# Fitting a helical minibinder to a bacterial CYTH domain

How can a helix grip a surface where acids, bases and nonpolar groups lie side by side? A charged side chain may find a partner there or meet its own charge, while a nonpolar one must fit without stranding polar neighbours. This was the problem posed by a site on a bacterial CYTH domain-containing protein.

Target sequence: MLLPSQDRLGIFIACRSRVSRVRGHKEHMDATRLEAEVKIPVERNPLDGHVEPEVRLVKPRHFEENWVLDFEDERLRRSASLLRIRRVGERGTITFKGPPQAHPSLKVREEVETEVAHPLRALAIFERLGLRPIYRYQKYRTEYRVQLPSGAALSVTFDETPMGNFLELEGDERSIGEFLHRFHLEEKPLLRASYPTLYAEFCRAQGRPFGDMLFPETE

Starting 67-residue minibinder: SRREREREIRRIDAILEILRAILEDLQDRLRSGNLSDDEKREIESQIDRVYDQIEFFEIRRYRIRRQ

A model of the two together, with the target as the first chain:
């Protein structure tokens, strides 16, 4: 349709502000461990009604509040990195995600995560260090562990967001493919974009300005 | 200044328009078929980078508007 110059695409890539996400644990020097994350839009929770041993409920439906942090000069985003504080109830996590790595079907990035007892205090500490919330988003999340016929296991979440519902799959490419087959999701799009990106497209489609992805406040 | 912020927003709007046009072209190429597995991987990688750039500029514009 629109045909921007191929030179413009090259120029955009040279900015290299961000790549697909890579999940890492305490030490990403484990060369054999490559974790990927993909989102699948769904109308309903396809895991609802499934029981152990195939589907184990790991964490009941809970409300997540997320703050994405960066410096004023945007150095984390310019290096394709992300720092996030997540609050669930009074507890939370701090997550760092490194630049995404190329993969044919799955989004892969290093991830370092730790729990915190006081996420709002962690936020205050980061603000003293020069970080600020640059984006906020909310969702409800239900967490599962799925046992696949091959014997592999997969982490799956059901997310309810202001723009609709998604499954989020975390695992290696083979396990994700097996899950899609088992639950008849092969024809669904595999979304590699972050929730902020998906929300930007959602807002644009509705003719609304992009902003924090928050549930409407009740009156 | 307010005038500087407005100029920056206009620049970002132009960039986002270009990025979305590139995204549509890449998505069309991916749907057209007749691509090797390597070609599909490259196009998907480019789509990922375009999405990341859209996020980058959308958040930047949002921050400027809140100032």
């Amino acid at each position: 349709m629109l045909l921007p110059s191929q030179d413009r695409l090259g120029i955009f890539i040279a900015c290299r502000s961000r790549v697909s996400r890579v999940r890492g644990h305490k030490e990403h020097m484990d060369a054999t461990r490559l974790e990927a994350e993909v989102k699948i839009p769904v109308e309903r929770n396809p895991l609802d009604g499934h029981v152990e041993p195939e589907v184990r409920l790991v964490k009941p439906r809970h409300f997540e509040e997320n703050w994405v942090l960066d410096f004023e000069d945007e150095r984390l985003r310019r290096s394709a990195s992300l720092l996030r504080i997540r609050r669930v109830g009074e507890r939370g996590t701090i997550t760092f995600k490194g630049p995404p790595q190329a993969h044919p079907s799955l989004k892969v990035r290093e991830e370092v995560e730790t729990e915190v007892a006081h996420p709002l205090r962690a936020l205050a500490i980061f603000e003293r260090l020069g970080l600020r919330p640059i984006y906020r988003y909310q969702k409800y999340r239900t967490e599962y562990r799925v046992q696949l016929p091959s014997g592999a296991a997969l982490s799956v979440t059901f997310d309810e967001t202001p723009m609709g519902n998604f499954l989020e799959l975390e695992g290696d490419e083979r396990s994700i493919g097996e899950f899609l087959h088992r639950f008849h999701l092969e024809e669904k799009p595999l979304l590699r974009a972050s929730y902020p990106t998906l929300y930007a497209e959602f807002c644009r489609a509705q003719g609304r300005p992009f902003g924090d992805m928050l549930f409407p406040e009740t009156e | 200044s307010r005038r500087e912020r407005e100029r920056e927003i206009r620049r970002i709007d132009a960039i986002l328009e270009i990025l979305r046009a590139i995204l549509e072209d890449l998505q069309d190429r991916l749907r057209s078929g007749n691509l090797s597995d390597d070609e599909k991987r490259e196009i998907e990688s480019q789509i990922d980078r375009v999405y990341d750039q859209i996020e980058f500029f959308e958040i930047r514009r949002y921050r400027i508007r809140r100032q």

None of these binders was made or assayed; all structures and binding effects are predictions.

The binder's second helix supplied most of the starting contacts, with a few from the first. Each design added one or two swaps to the running best, initially the starting sequence.

## 1. R20Y and D52Y

Binder R20, on the first helix, formed a salt bridge with target E201 but lay against the like-charged R204. D52, on the second, had no lasting contact. Placed together in the running best, R20Y and D52Y shifted predicted binding favorably, and both were carried forward.

The binder repositioned, with Y20 resting on target R204. Y52 packed against target L9, I11 and A80 and hydrogen-bonded to the backbone of R77. Less repulsion and more buried surface could both have helped, but neither swap was examined alone.

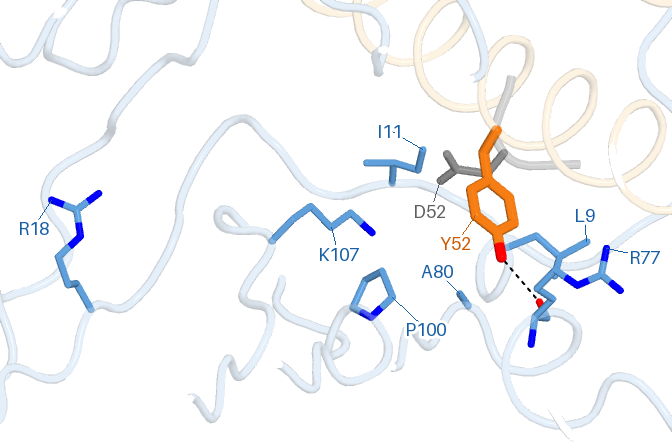
D52Y near target L9, I11, R77 and A80, with the old side chain gray, the new one orange and target residues blue. Each close-up shows one of several predicted models, with close polar atoms joined by dashes; a bond that most other predictions lack is treated as absent in the text.

## 2. E55H and F57I

Binder E55 hydrogen-bonded to target S194 and T197 and lay against P196, whereas F57 only grazed L3. In the E55H/F57I variant, the predicted hold on the target was much weaker, and the pair was dropped.

No reliable binding arrangement emerged. Losing a carboxylate that accepted hydrogen bonds from two hydroxyls was a plausible cause, although F57I may have contributed.

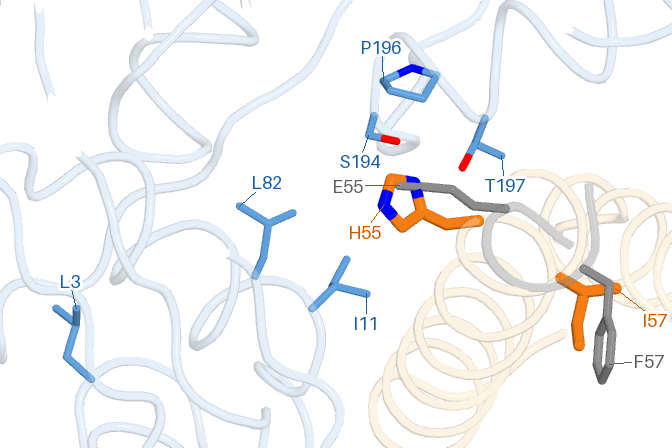
E55H and F57I with target L3, S194, P196 and T197.

## 3. E17D

Binder E17 had no persistent contact with the target. When we introduced E17D, what we saw was essentially steady predicted binding, so E17 stayed.

Aspartate made no lasting contact either. Shortening an unengaged acid while keeping its charge probably changed little.

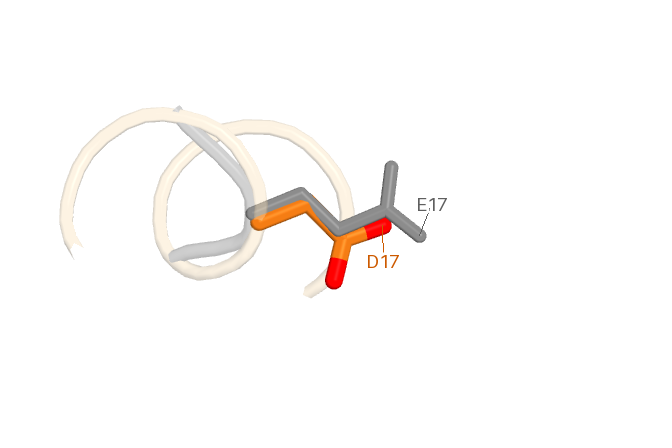
E17D, with no target residue close enough to be drawn.

## 4. F56W

Binder F56 lay against target R77 and R78, and its backbone hydrogen-bonded to R77. With F56W in place, the modelled target was engaged worse than by the running best, which kept F56.

Tryptophan still touched R77, but the R78 contact and the hydrogen bond disappeared as the binder moved. Binder E55 gained a salt bridge to target R77, evidently too little compensation. The larger ring may have fitted poorly against the two arginines.

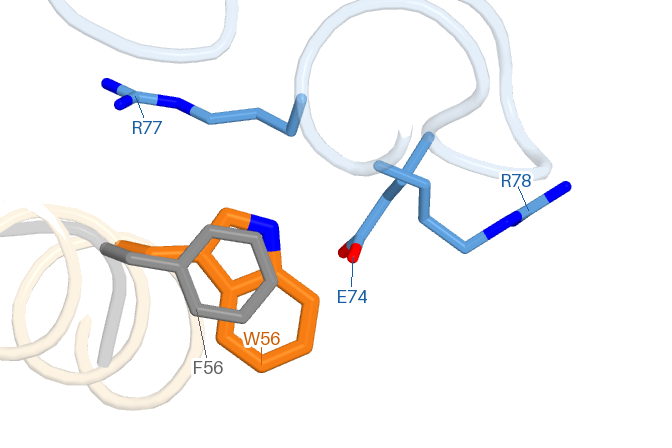
F56W beside target E74, R77 and R78.

## 5. F56Y and E58R

F56Y added a hydroxyl to the ring lying on target R77 and R78, while E58R reversed the charge of a residue touching target A200 and F210. Against the running best, this variant lost heavily on predicted affinity and was discarded.

The complex could not be modelled with confidence. The hydroxyl may have been hard to accommodate, or the new arginine repelled by nearby target R204; the two effects could not be separated.

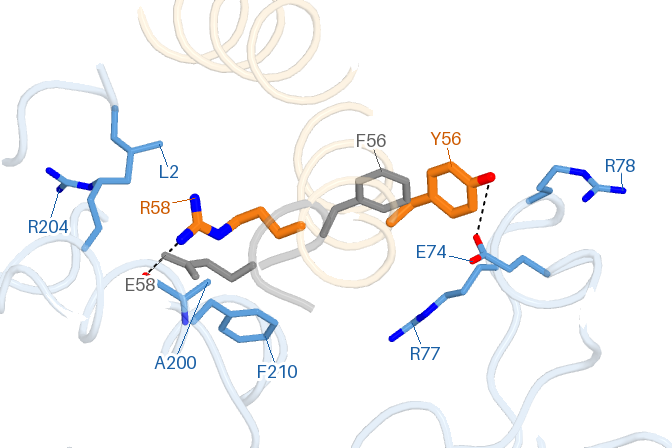
F56Y and E58R with target R77, R78, A200, R204 and F210.

## 6. R60F

Binder R60 formed a salt bridge with target E74, close to the positive R78. The binder carrying R60F underperformed the running best in predicted binding, so arginine remained.

In a shifted complex, phenylalanine merely lay against E74. A ring offers a carboxylate no countercharge, and the lost bridge apparently outweighed any relief from repulsion.

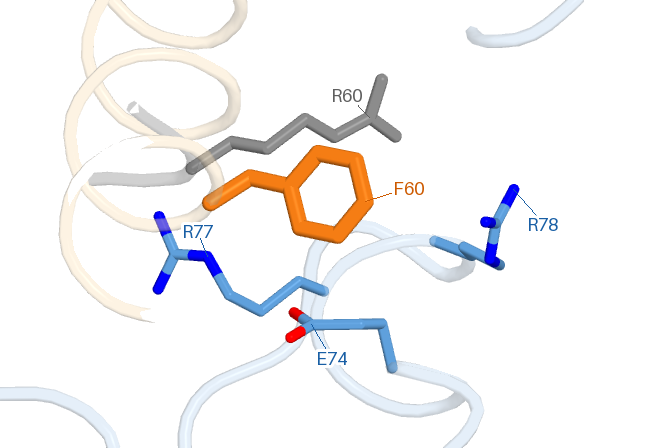
R60F near target E74, R77 and R78.

## 7. R49S

Binder R49 had no regular partner on the target. R49S, when placed in the running best, left predicted binding about where it was and was not adopted.

The binder moved so that S49 brushed target F12 and binder Q53 packed against it. These contacts seemed to add little, suggesting a peripheral position.

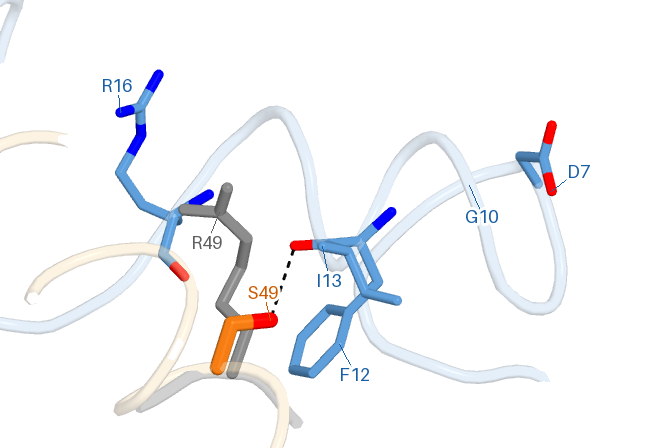
R49S near target D7, G10, F12, I13 and R16.

## 8. Y51M

Binder Y51 rested on target A193 and T197. In the Y51M variant, the computed hold on the target was weaker, and the swap was rejected.

Methionine touched the same two residues, though the binder shifted, so the contacts alone did not explain the loss. Unlike tyrosine, it offered no strongly polar tip, which may have mattered here.

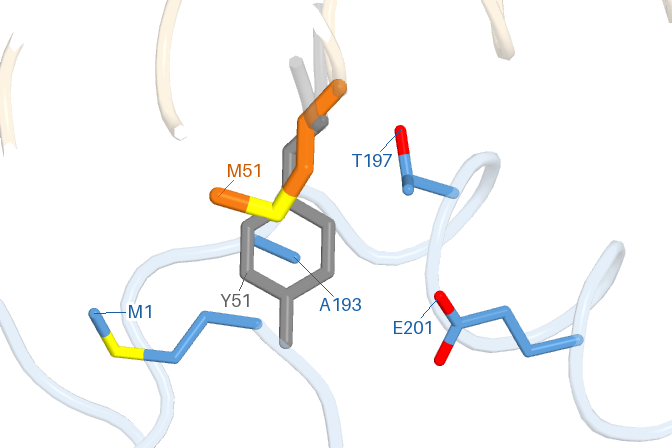
Y51M with target A193, T197 and E201.

## 9. I18V and Y20Q

Binder I18 made no sustained target contact, while Y20 lay on target R204. When we introduced I18V and Y20Q, we saw looser predicted binding, and neither was kept.

V18 remained unengaged and Q20 only skimmed R204. As the binder shifted, its Y62 gained contact with target Y135, but its E55 lost the hydrogen bond to T197. Removing the ring was the likelier cause, though I18V could have altered the binder's own packing.

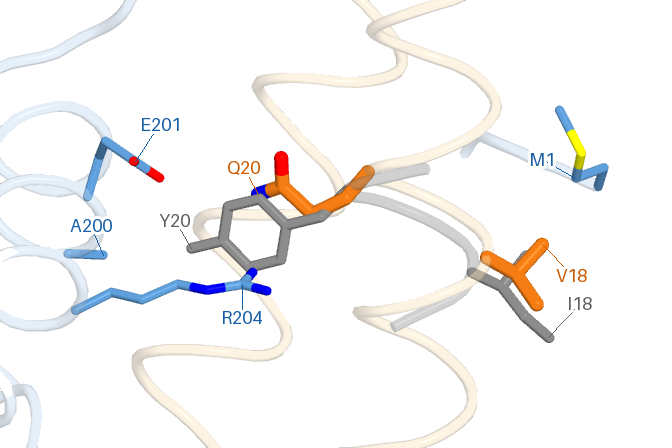
Y20Q and I18V with target M1, A200, E201 and R204.

## 10. L19I and Y20F

Binder L19 touched target L3, and Y20 touched target R204. With L19I and Y20F in place, the target was predicted to be engaged about as well as by the running best, which stood unchanged.

I19 lost the L3 contact, F20 stayed on R204, and the backbone of binder Y51 gained a hydrogen bond to target T197 in the adjusted complex. Unless these changes masked a cost, position 20 could spare its hydroxyl. Either aromatic ring offers a flat face suited to arginine.

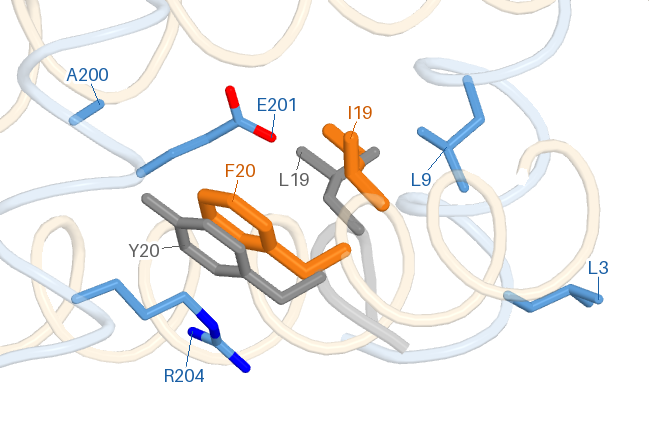
Y20F and L19I with target L3, L9, E201 and R204.

## 11. R63M

Binder R63 formed a salt bridge with target E72, packed against I134 and sat near the like-charged R77. Against the running best, the R63M variant roughly tied on predicted affinity, and R63 was retained.

The binder shifted, and methionine preserved the I134 contact. Giving up an attraction and a repulsion together may have balanced out.

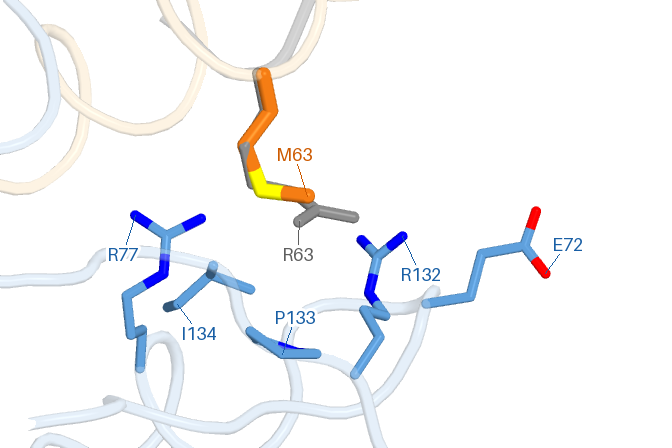
R63M near target E72, R77 and I134.

## 12. Y20N and R65F

Binder Y20 covered target R204, while R65 only brushed target P209. The binder carrying Y20N and R65F fell far short of the running best in predicted binding and was set aside.

In the displaced complex, N20 scarcely reached R204 and F65 found no lasting partner. As in design 9, an amide seemed a poor substitute for the ring, though R65F might account for part of the loss.

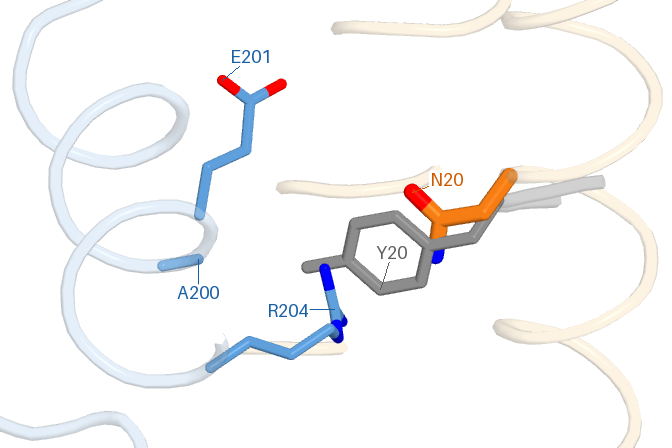
Y20N beside target A200, E201 and R204.

## 13. Y51Q

Binder Y51 still lay on target A193 and T197. Y51Q, when placed in the running best, shifted predicted binding favorably and was carried forward.

Glutamine gave up A193, kept T197 and hydrogen-bonded to target E201. The binder resettled, bringing its Y20 and L23 against E201 too. Because methionine had fared worse, slimness alone was an unlikely explanation; a flexible chain with a polar end probably suited this spot.

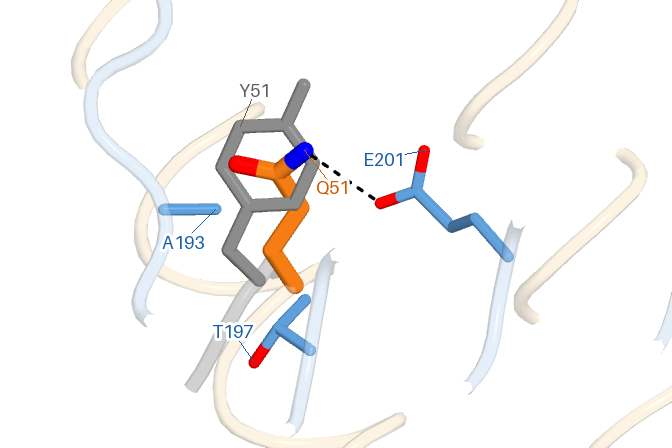
Y51Q with target A193, T197 and E201.

## 14. Q51E

Binder Q51 touched target T197 and hydrogen-bonded to E201. In the Q51E variant, the predicted hold on the target was about the same, so glutamine stayed.

Glutamate kept the T197 contact but replaced the hydrogen bond with a like-charge approach to E201. The contacts did not explain this tolerance. It suggested that the shape and polarity shared by the two residues mattered more than that particular bond.

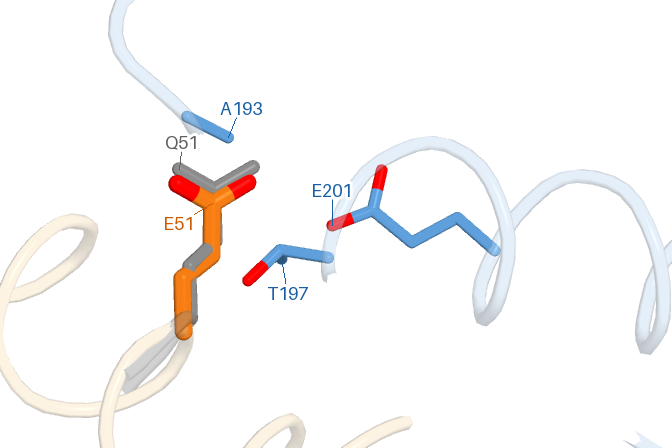
Q51E with target A193, T197 and E201.

## 15. Y20Q and Q51N

Binder Y20 now lay against target E201 and R204, while Q51 contacted target T197 and E201. When we introduced Y20Q and Q51N, we saw much looser predicted binding, and both were rejected.

Q20 had no stable contact, and the shorter N51 only grazed target A193 and T197. The binder moved, its L23 leaving target E201 and its E17 losing a salt bridge it had acquired with target R204. The two swaps probably loosened the grip on this target helix, in unknown proportions.

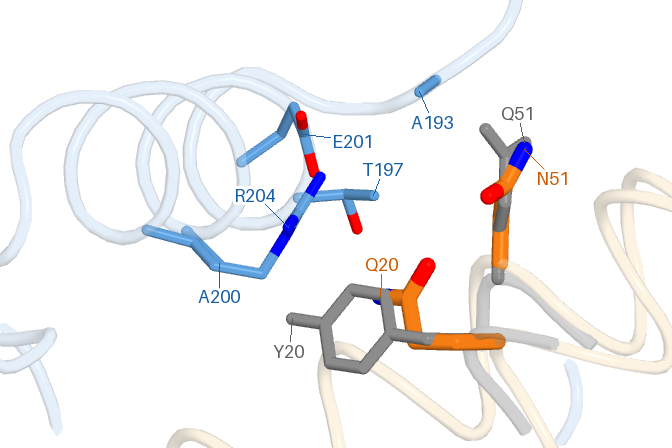
Q51N and Y20Q with target T197, E201 and R204.

## What the target wants

The overall best was design 13, carrying R20Y, Y51Q and D52Y. Its interface was modelled confidently, and its predicted binding was far better than the start's.

Final sequence: SRREREREIRRIDAILEILYAILEDLQDRLRSGNLSDDEKREIESQIDRVQYQIEFFEIRRYRIRRQ

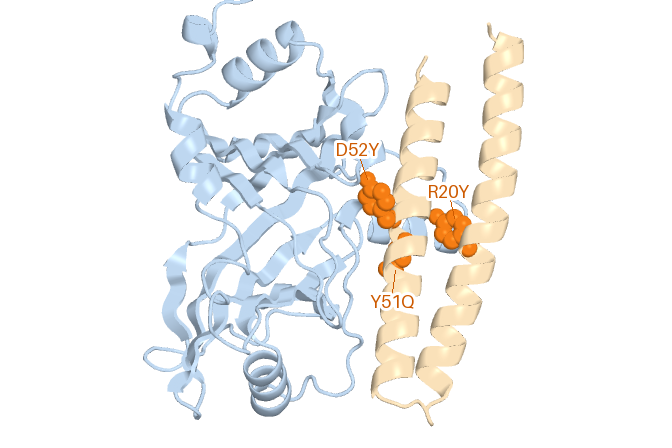
The whole final complex, with the target pale blue, the binder pale orange and side chains that differ from the start as orange spheres.

The predictions favored an aromatic ring at binder position 20 against target R204, and a polar side chain of glutamine's length at 51 against target T197. Along the second helix, the preferred design placed Y52 by target R77 and A80, E55 at the S194 and T197 hydroxyls, F56 on R77 and R78, and a positive R60 opposite E74. The individual contributions of binder Y52 and E55 were never isolated.

Binder I59, nestled among target R77, I134, Y135 and F210, also carried the modelled interface, as did Y62 on the F210–D212 loop and D48 paired with R192. None was varied. Binder positions 17, 49 and 63 each tolerated the one alternative tried.

The predictions argued against methionine at 51, tryptophan at 56 and phenylalanine at 60. With less certainty, because the swaps came in pairs, they also disfavored amides at 20, asparagine at 51, E55H with F57I, and F56Y with E58R.